# Editing a minibinder against an OmpR/PhoB-type domain

The starting design is a helical minibinder of 65 residues that lays its third and fourth helices against an OmpR/PhoB-type domain-containing protein from Chloroflexota.

Target sequence: MSHPDVNGETITTNEFSLNLARASLEKGGEEIHLTPKECRLLALLIQNAGTVVSRRTFMKKVWNTDYIGDTRTLDVHICWLRQKVEDDPSIPSRIVTKRGQGYQLRLAD

Starting design: IEELLADVDWERVKRMSEDEFLRLGMRFMRRIMRELGRVLSDEEIDELAEEVLKRLIAVFEEGHQ

In silico complex, binder last:
């Protein structure tokens, strides 16, 4: 099925497709609903796929703050996003933690 | 909102590990979606999740200074 209602805001990888306008993720033939924040988080990761996105960048782009004294909300939201994106959230292979730096989306093995 | 936090053992939050805290956060995210996801807008869900997490984080950080 094509994406007829996309306003130029669909981002596709070889494993899933993110529709920003609908805030939905298509994975394995299933449509998974995302909240605006989840959608912004995943979009930021996809737009920088293969590159580590810093914790500061996440807080600025998604939470609209330069405050980085406590970024635990980022960690919880990443864990939550993994539940929706990963085949096995306990062994994440797509959204990878880069200790001391941030998070990275790895495309297709 | 206040009902979601009513059963929280705040003293345990101050002492729990980082892994336990992440699991607690995940349980609240899941609970919000299960109990309120059909009645709240997506924006309201995000706002509620942030408020819940902000309160949990504040107490967690107090216990781990």
């Amino acid at each position: 099925m094509s994406h007829p209602d996309v306003n130029g805001e669909t981002i596709t990888t070889n494993e899933f497709s993110l529709n920003l306008a609908r805030a939905s993720l298509e994975k394995g033939g299933e449509e998974i609903h995302l909240t605006p924040k989840e959608c912004r988080l995943l979009a930021l990761l996809i737009q920088n796929a293969g590159t580590v996105v810093s914790r500061r960048t996440f807080m600025k782009k998604v939470w609209n703050t330069d405050y980085i004294g406590d970024t635990r909300t980022l960690d919880v939201h990443i864990c939550w996003l993994r539940q929706k994106v990963e085949d096995d959230p306990s062994i994440p292979s797509r959204i990878v933690t880069k200790r001391g730096q941030g998070y990275q989306l790895r495309l297709a093995d | 909102i206040e009902e979601l936090l009513a059963d929280v053992d705040w003293e345990r939050v101050k002492r729990m590990s980082e892994d336990e805290f992440l699991r607690l956060g995940m349980r609240f995210m899941r609970r919000i979606m299960r109990e309120l996801g059909r009645v709240l807008s997506d924006e309201e869900i995000d706002e509620l999740a942030e408020e819940v997490l902000k309160r949990l984080i504040a107490v967690f950080e107090e216990g781990h200074q």

On binder helix 3, L22, M26, M29, R30 and M33 cover the target helix bearing V76, C79 and W80. On helix 4, D46 and E50 meet a polar patch around the target's T35 and K37. The binder's E18 and E61 both pair with the target's R72.

All structures and effects on binding here are computed predictions, not measurements. Each mutant is compared with the parent sequence, meaning the best design so far.

## E50->Q

Our model suggests that E50->Q severely hinders recognition of the target. E50 forms a salt bridge with the target's K37 and hydrogen bonds with its W63, T73 and H77. With glutamine, the binder has no reliable placement. The two side chains are similar in size, so the lost charge is the likely cause.

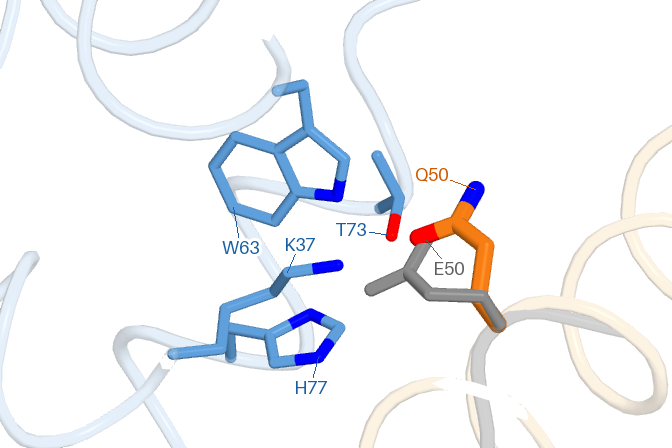
E50->Q overlaid on the parent's pose, with the old side chain gray, the new one orange and target K37, W63, T73 and H77 blue. The close-ups each come from a single predicted structure, whose polar contacts are dashed; the text follows the consensus of the predictions, so the two can differ.

## M33->H

With M33->H, the result is a much tighter predicted binder than the parent sequence. Methionine rests against the target's W80, and histidine keeps that contact while adding a hydrogen bond. Elsewhere, binder F21 gains contact with target R72, and binder D42 with target T35. A polar ring may seat the whole binder better, and this edit is carried forward.

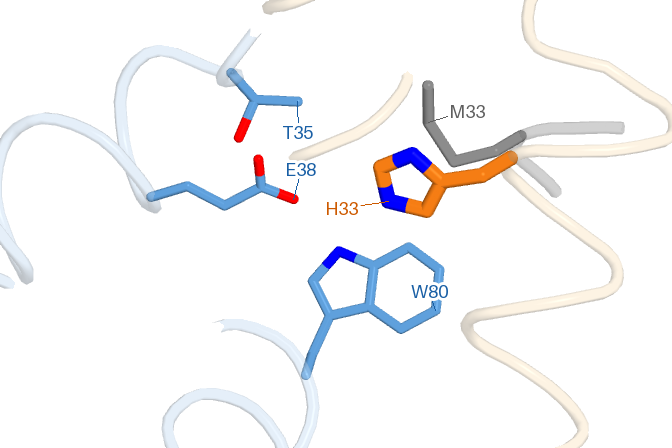
M33->H beside target T35, E38 and W80.

## E50->D

All told, the E50->D mutant is predicted to bind about as well as the parent sequence, which stays. Aspartate loses the hydrogen bond to the target's T73 but still engages its K37 and W63. Charge appears to matter more here than reach.

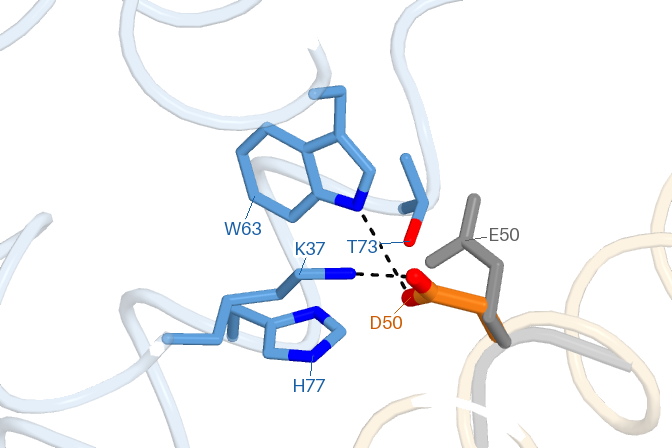
E50->D with target K37, W63, T73 and H77.

## D46->W

Once D46->W is made, binding is expected to fall sharply. D46 hydrogen-bonds to the target's T35 and to the backbone of its K37, whereas the mutant finds no convincing pose. Tryptophan cannot accept hydrogen bonds as a carboxylate does, and is probably too bulky as well.

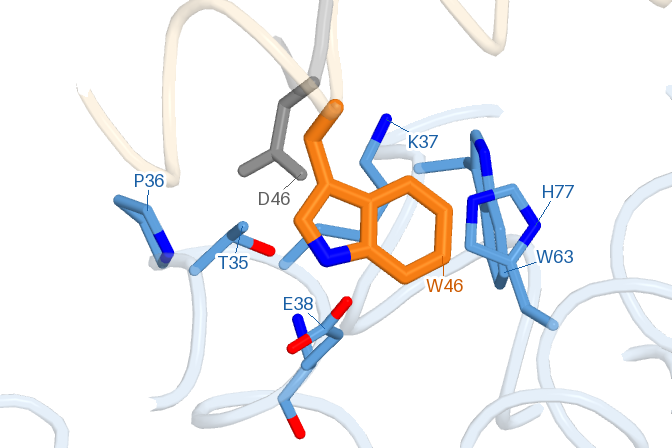
D46->W overlaid on the parent's pose, near target T35, P36, K37 and E38.

## E18->M

Mutant E18->M shows a large loss in predicted affinity. Methionine still touches the target's R72 but cannot form glutamate's salt bridge, and binder F21 and F60 both lose contact with that arginine. The charge pair may hold R72 where these rings can reach it.

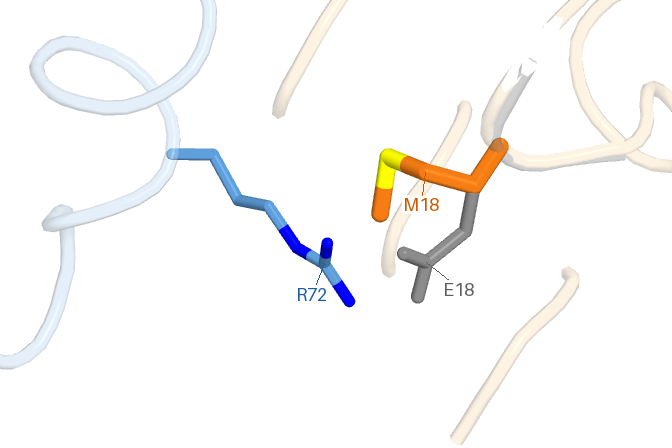
E18->M at target R72, with the parent overlaid on the mutant's pose.

## M26->P

The model suggests that M26->P greatly impairs recognition. M26 lies against the target's C79, W80 and Q83, and with proline no dependable complex emerges. Proline lacks both a long side chain and a backbone amide hydrogen, so it probably removes packing and distorts helix 3.

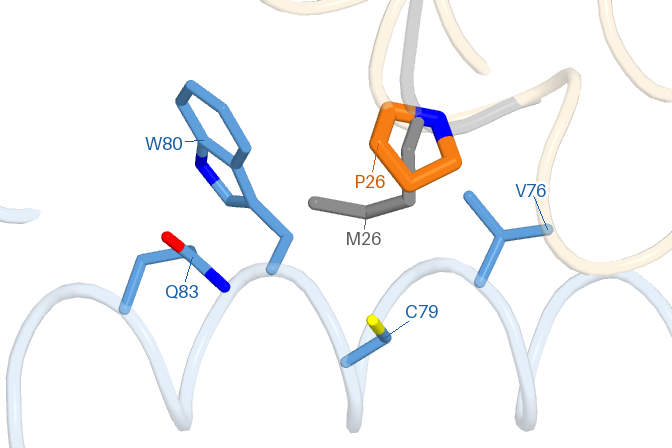
M26->P overlaid on the parent's pose, facing target V76, C79, W80 and Q83.

## D46->N + E50->D

The pair D46->N + E50->D gives a looser predicted binder than the parent sequence. N46 keeps the hydrogen bonds to the target's T35 and K37 backbone, while D50 pairs with K37 and bonds to the target's W63 and H77. Binder F21 loses contact with target R72. Since E50->D alone changes little, suspicion falls on the charge removed at position 46.

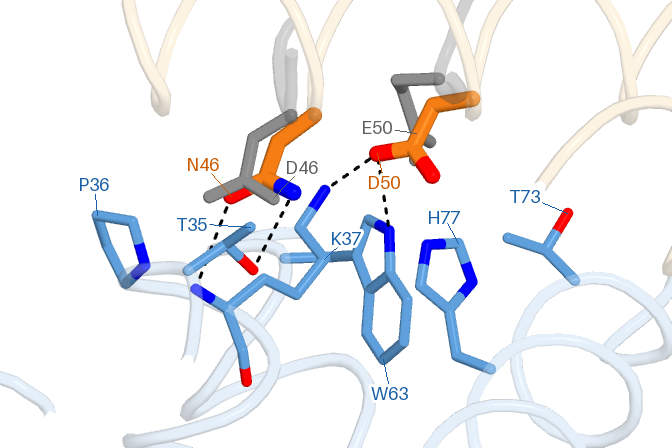
D46->N + E50->D with target T35, K37, W63 and H77.

## D46->F

Overall, the D46->F mutant is predicted to bind far more weakly. Phenylalanine has no polar group to replace aspartate's bonds to the target's T35 and K37, and the binder cannot be placed with confidence. The ring would likely crowd these groups and leave them without a partner.

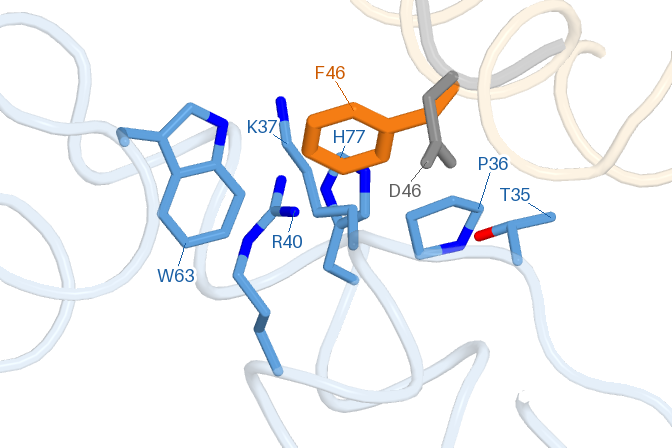
D46->F overlaid on the parent's pose, near target T35, P36, K37 and R40.

## D46->N

With D46->N alone, binding is expected to drop steeply. No trustworthy pose remains, although asparagine is about the size of aspartate. This suggests that the site at the target's T35 and K37 needs a negative charge as well as a fit. The contacts do not clearly explain why the loss is milder alongside E50->D.

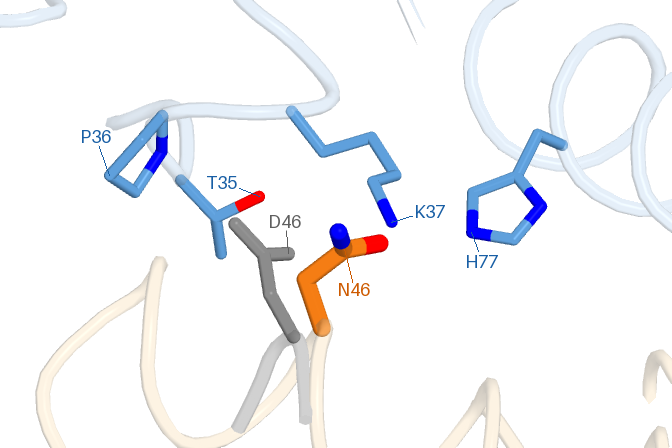
D46->N overlaid on the parent's pose, near target T35, P36, K37 and H77.

## E18->D

Mutant E18->D shows essentially no change in predicted affinity and is not kept. The shorter acid preserves the salt bridge to the target's R72. Together with the methionine result, this points to charge as the requirement at position 18.

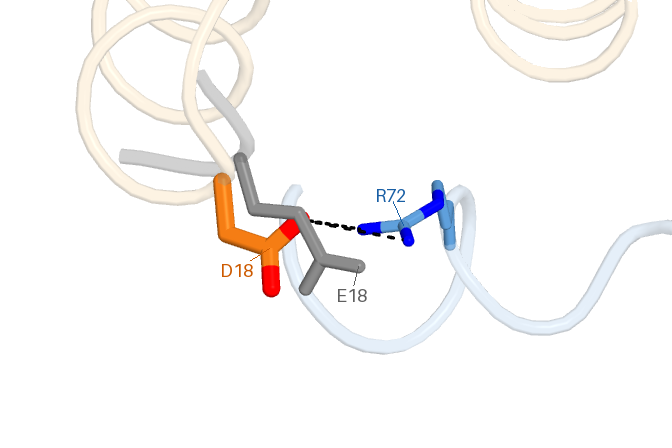
E18->D beside target R72.

## M26->F

Our model suggests that M26->F strongly hinders recognition. Methionine's packing against the target's C79, W80 and Q83 gives way to an uncertain pose. Hydrophobicity alone seems insufficient, perhaps because a flexible chain can follow this surface where a rigid ring cannot.

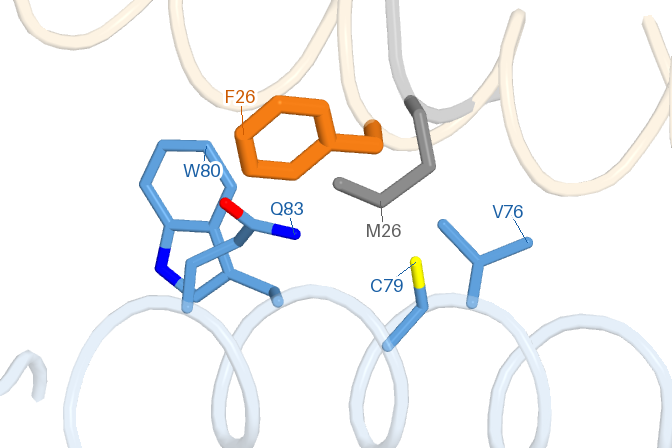
M26->F with target V76, C79, W80 and Q83.

## L53->S

The edit L53->S yields a much looser predicted binder than the parent sequence. Leucine sits against the target's T73 and V76, while the serine mutant has no well-defined placement. A small polar side chain probably leaves their nonpolar surfaces uncovered.

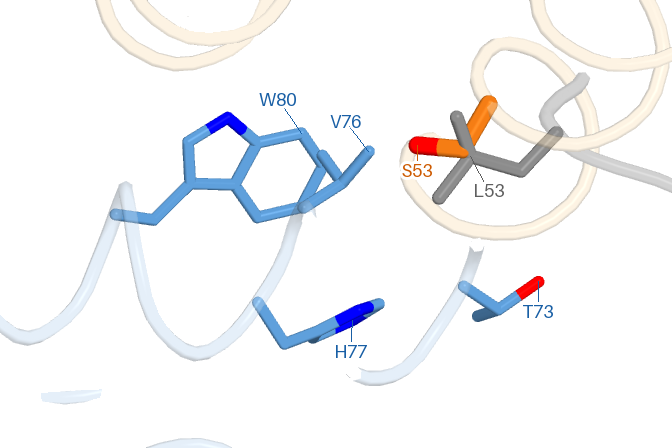
L53->S with target T73, V76, H77 and W80.

## H33->L

All told, the binder's H33->L mutant is predicted to bind far more weakly. Leucine cannot make histidine's hydrogen bond to the target's W80, and no reliable complex results. Both methionine and leucine fare worse than histidine, supporting a role for its polarity or flat shape.

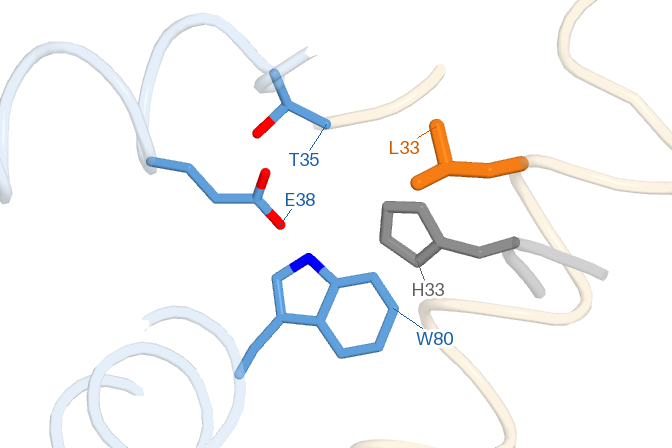
Binder H33->L beside target T35, E38 and W80.

## E61->R

Once E61->R is introduced, binding is expected to increase. The charge reversal trades a salt bridge with the target's R72 for packing and a salt bridge with its D70. The new pairing apparently outweighs the closeness of two arginines, perhaps because binder E18 still partners R72. This mutant becomes the parent sequence.

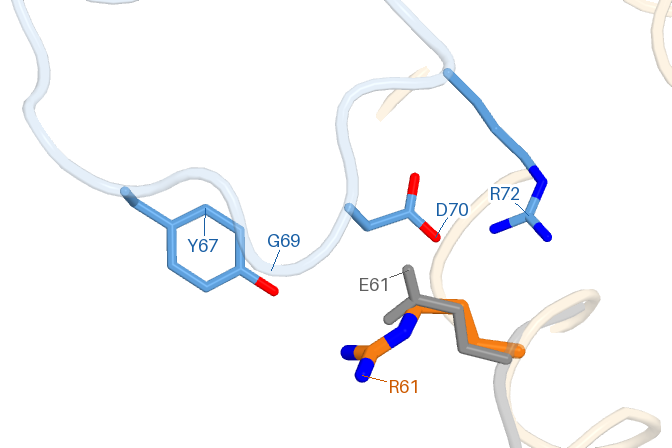
E61->R with target Y67, G69, D70 and R72.

## E50->D in the R61 background

Mutant E50->D, set against the new parent sequence, shows about the same predicted affinity. Again it keeps the links to the target's K37 and W63 and loses the one to T73. Binder R61 gains a hydrogen bond to target Y67 with no evident net benefit, and the parent sequence stays.

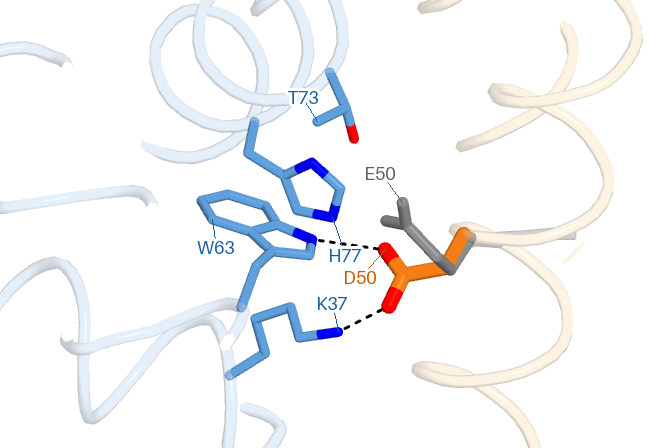
E50->D among target K37, W63, T73 and H77.

## D46->I

The model suggests that D46->I badly disrupts recognition. Branched, nonpolar isoleucine cannot reproduce aspartate's hydrogen bonds to the target's T35 and K37, and the binder's position becomes uncertain. It is smaller than the aromatic replacements, so bulk is unlikely to be the only problem here.

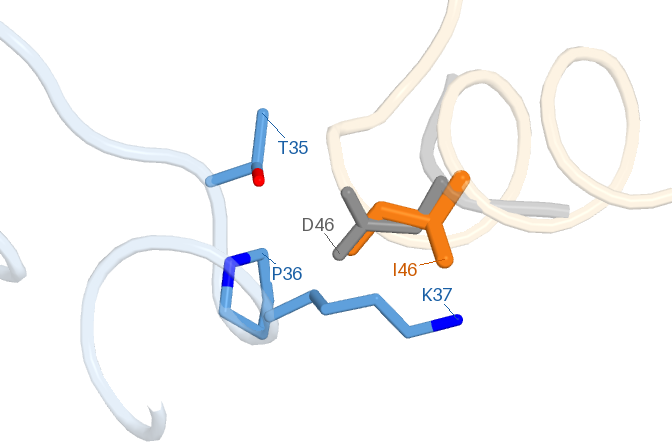
D46->I overlaid on the parent's pose, near target T35, P36 and K37.

## D42->N

With D42->N, the binder is predicted to be about as tight as the parent sequence, which is retained. D42 hydrogen-bonds to the target's own H33 and touches its T35 and P36, whereas asparagine keeps only the T35 contact. A hydrogen bond visible in a model may therefore contribute little.

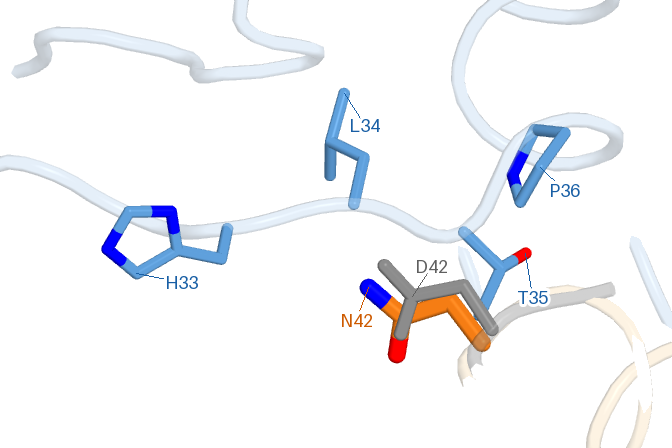
D42->N with target H33, L34, T35 and P36.

## E3->W + E50->D

Taken together, E3->W + E50->D is predicted to bind more strongly, and both edits are kept. Position 3, on binder helix 1, makes no lasting target contact before or after. D50 holds the target's K37 and W63 but gives up T73. Since E50->D alone is neutral in this parent sequence, the gain seems to need W3, alone or in combination, but the contacts do not explain it.

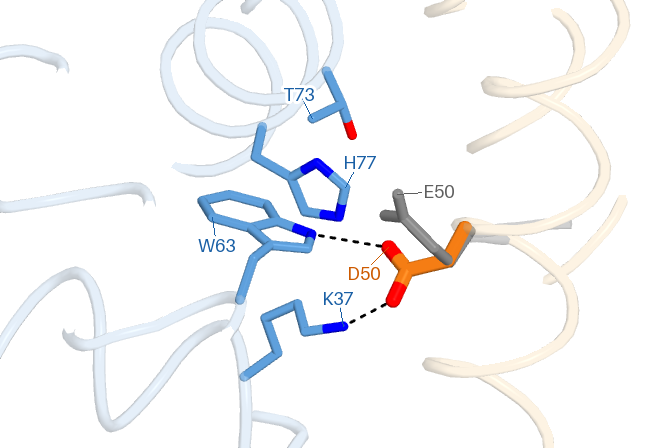
The E50->D edit of the pair, with target K37, W63, T73 and H77.

## The resulting design

The best design overall carries E3->W + M33->H + E50->D + E61->R. Its interface is modelled with confidence, and its predicted binding is far better than that of the starting design.

Final sequence: IEWLLADVDWERVKRMSEDEFLRLGMRFMRRIHRELGRVLSDEEIDELADEVLKRLIAVFREGHQ

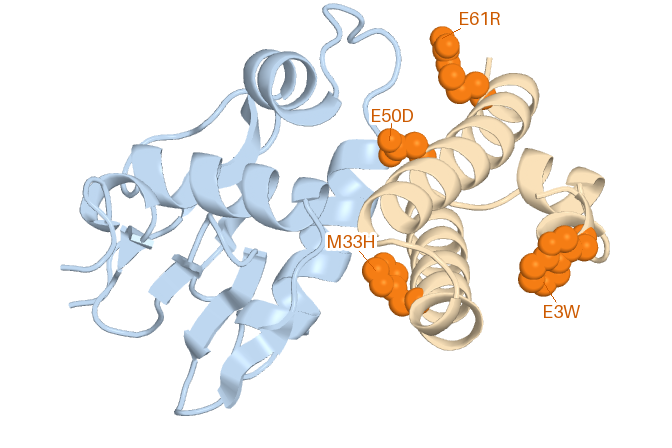
The whole final complex, with the target pale blue, the binder pale orange and the side chains that differ from the start as orange spheres.

## What this target wants from a binder

The predictions favor acids at binder positions 18, 46 and 50. Position 46, facing the target's T35 and K37 backbone, prefers aspartate to every replacement tried. Either aspartate or glutamate serves at 18, opposite target R72, and at 50, opposite target K37 and W63. At 61, arginine paired with target D70 is preferred to glutamate.

Along the target helix bearing V76 and W80, the predictions favor flexible methionine at binder position 26, nonpolar leucine at 53 and histidine at 33. That histidine still touches W80 in the final model but no longer shows the hydrogen bond, so the bond may not be its whole advantage. Position 42 tolerates asparagine, and tryptophan at 3 is favored alongside D50 for reasons that remain unclear.

The changes to avoid, on these predictions, are removing the charge at 18, 46 or 50, putting proline or phenylalanine at 26, shrinking 53 to serine, and placing a nonpolar chain at 33.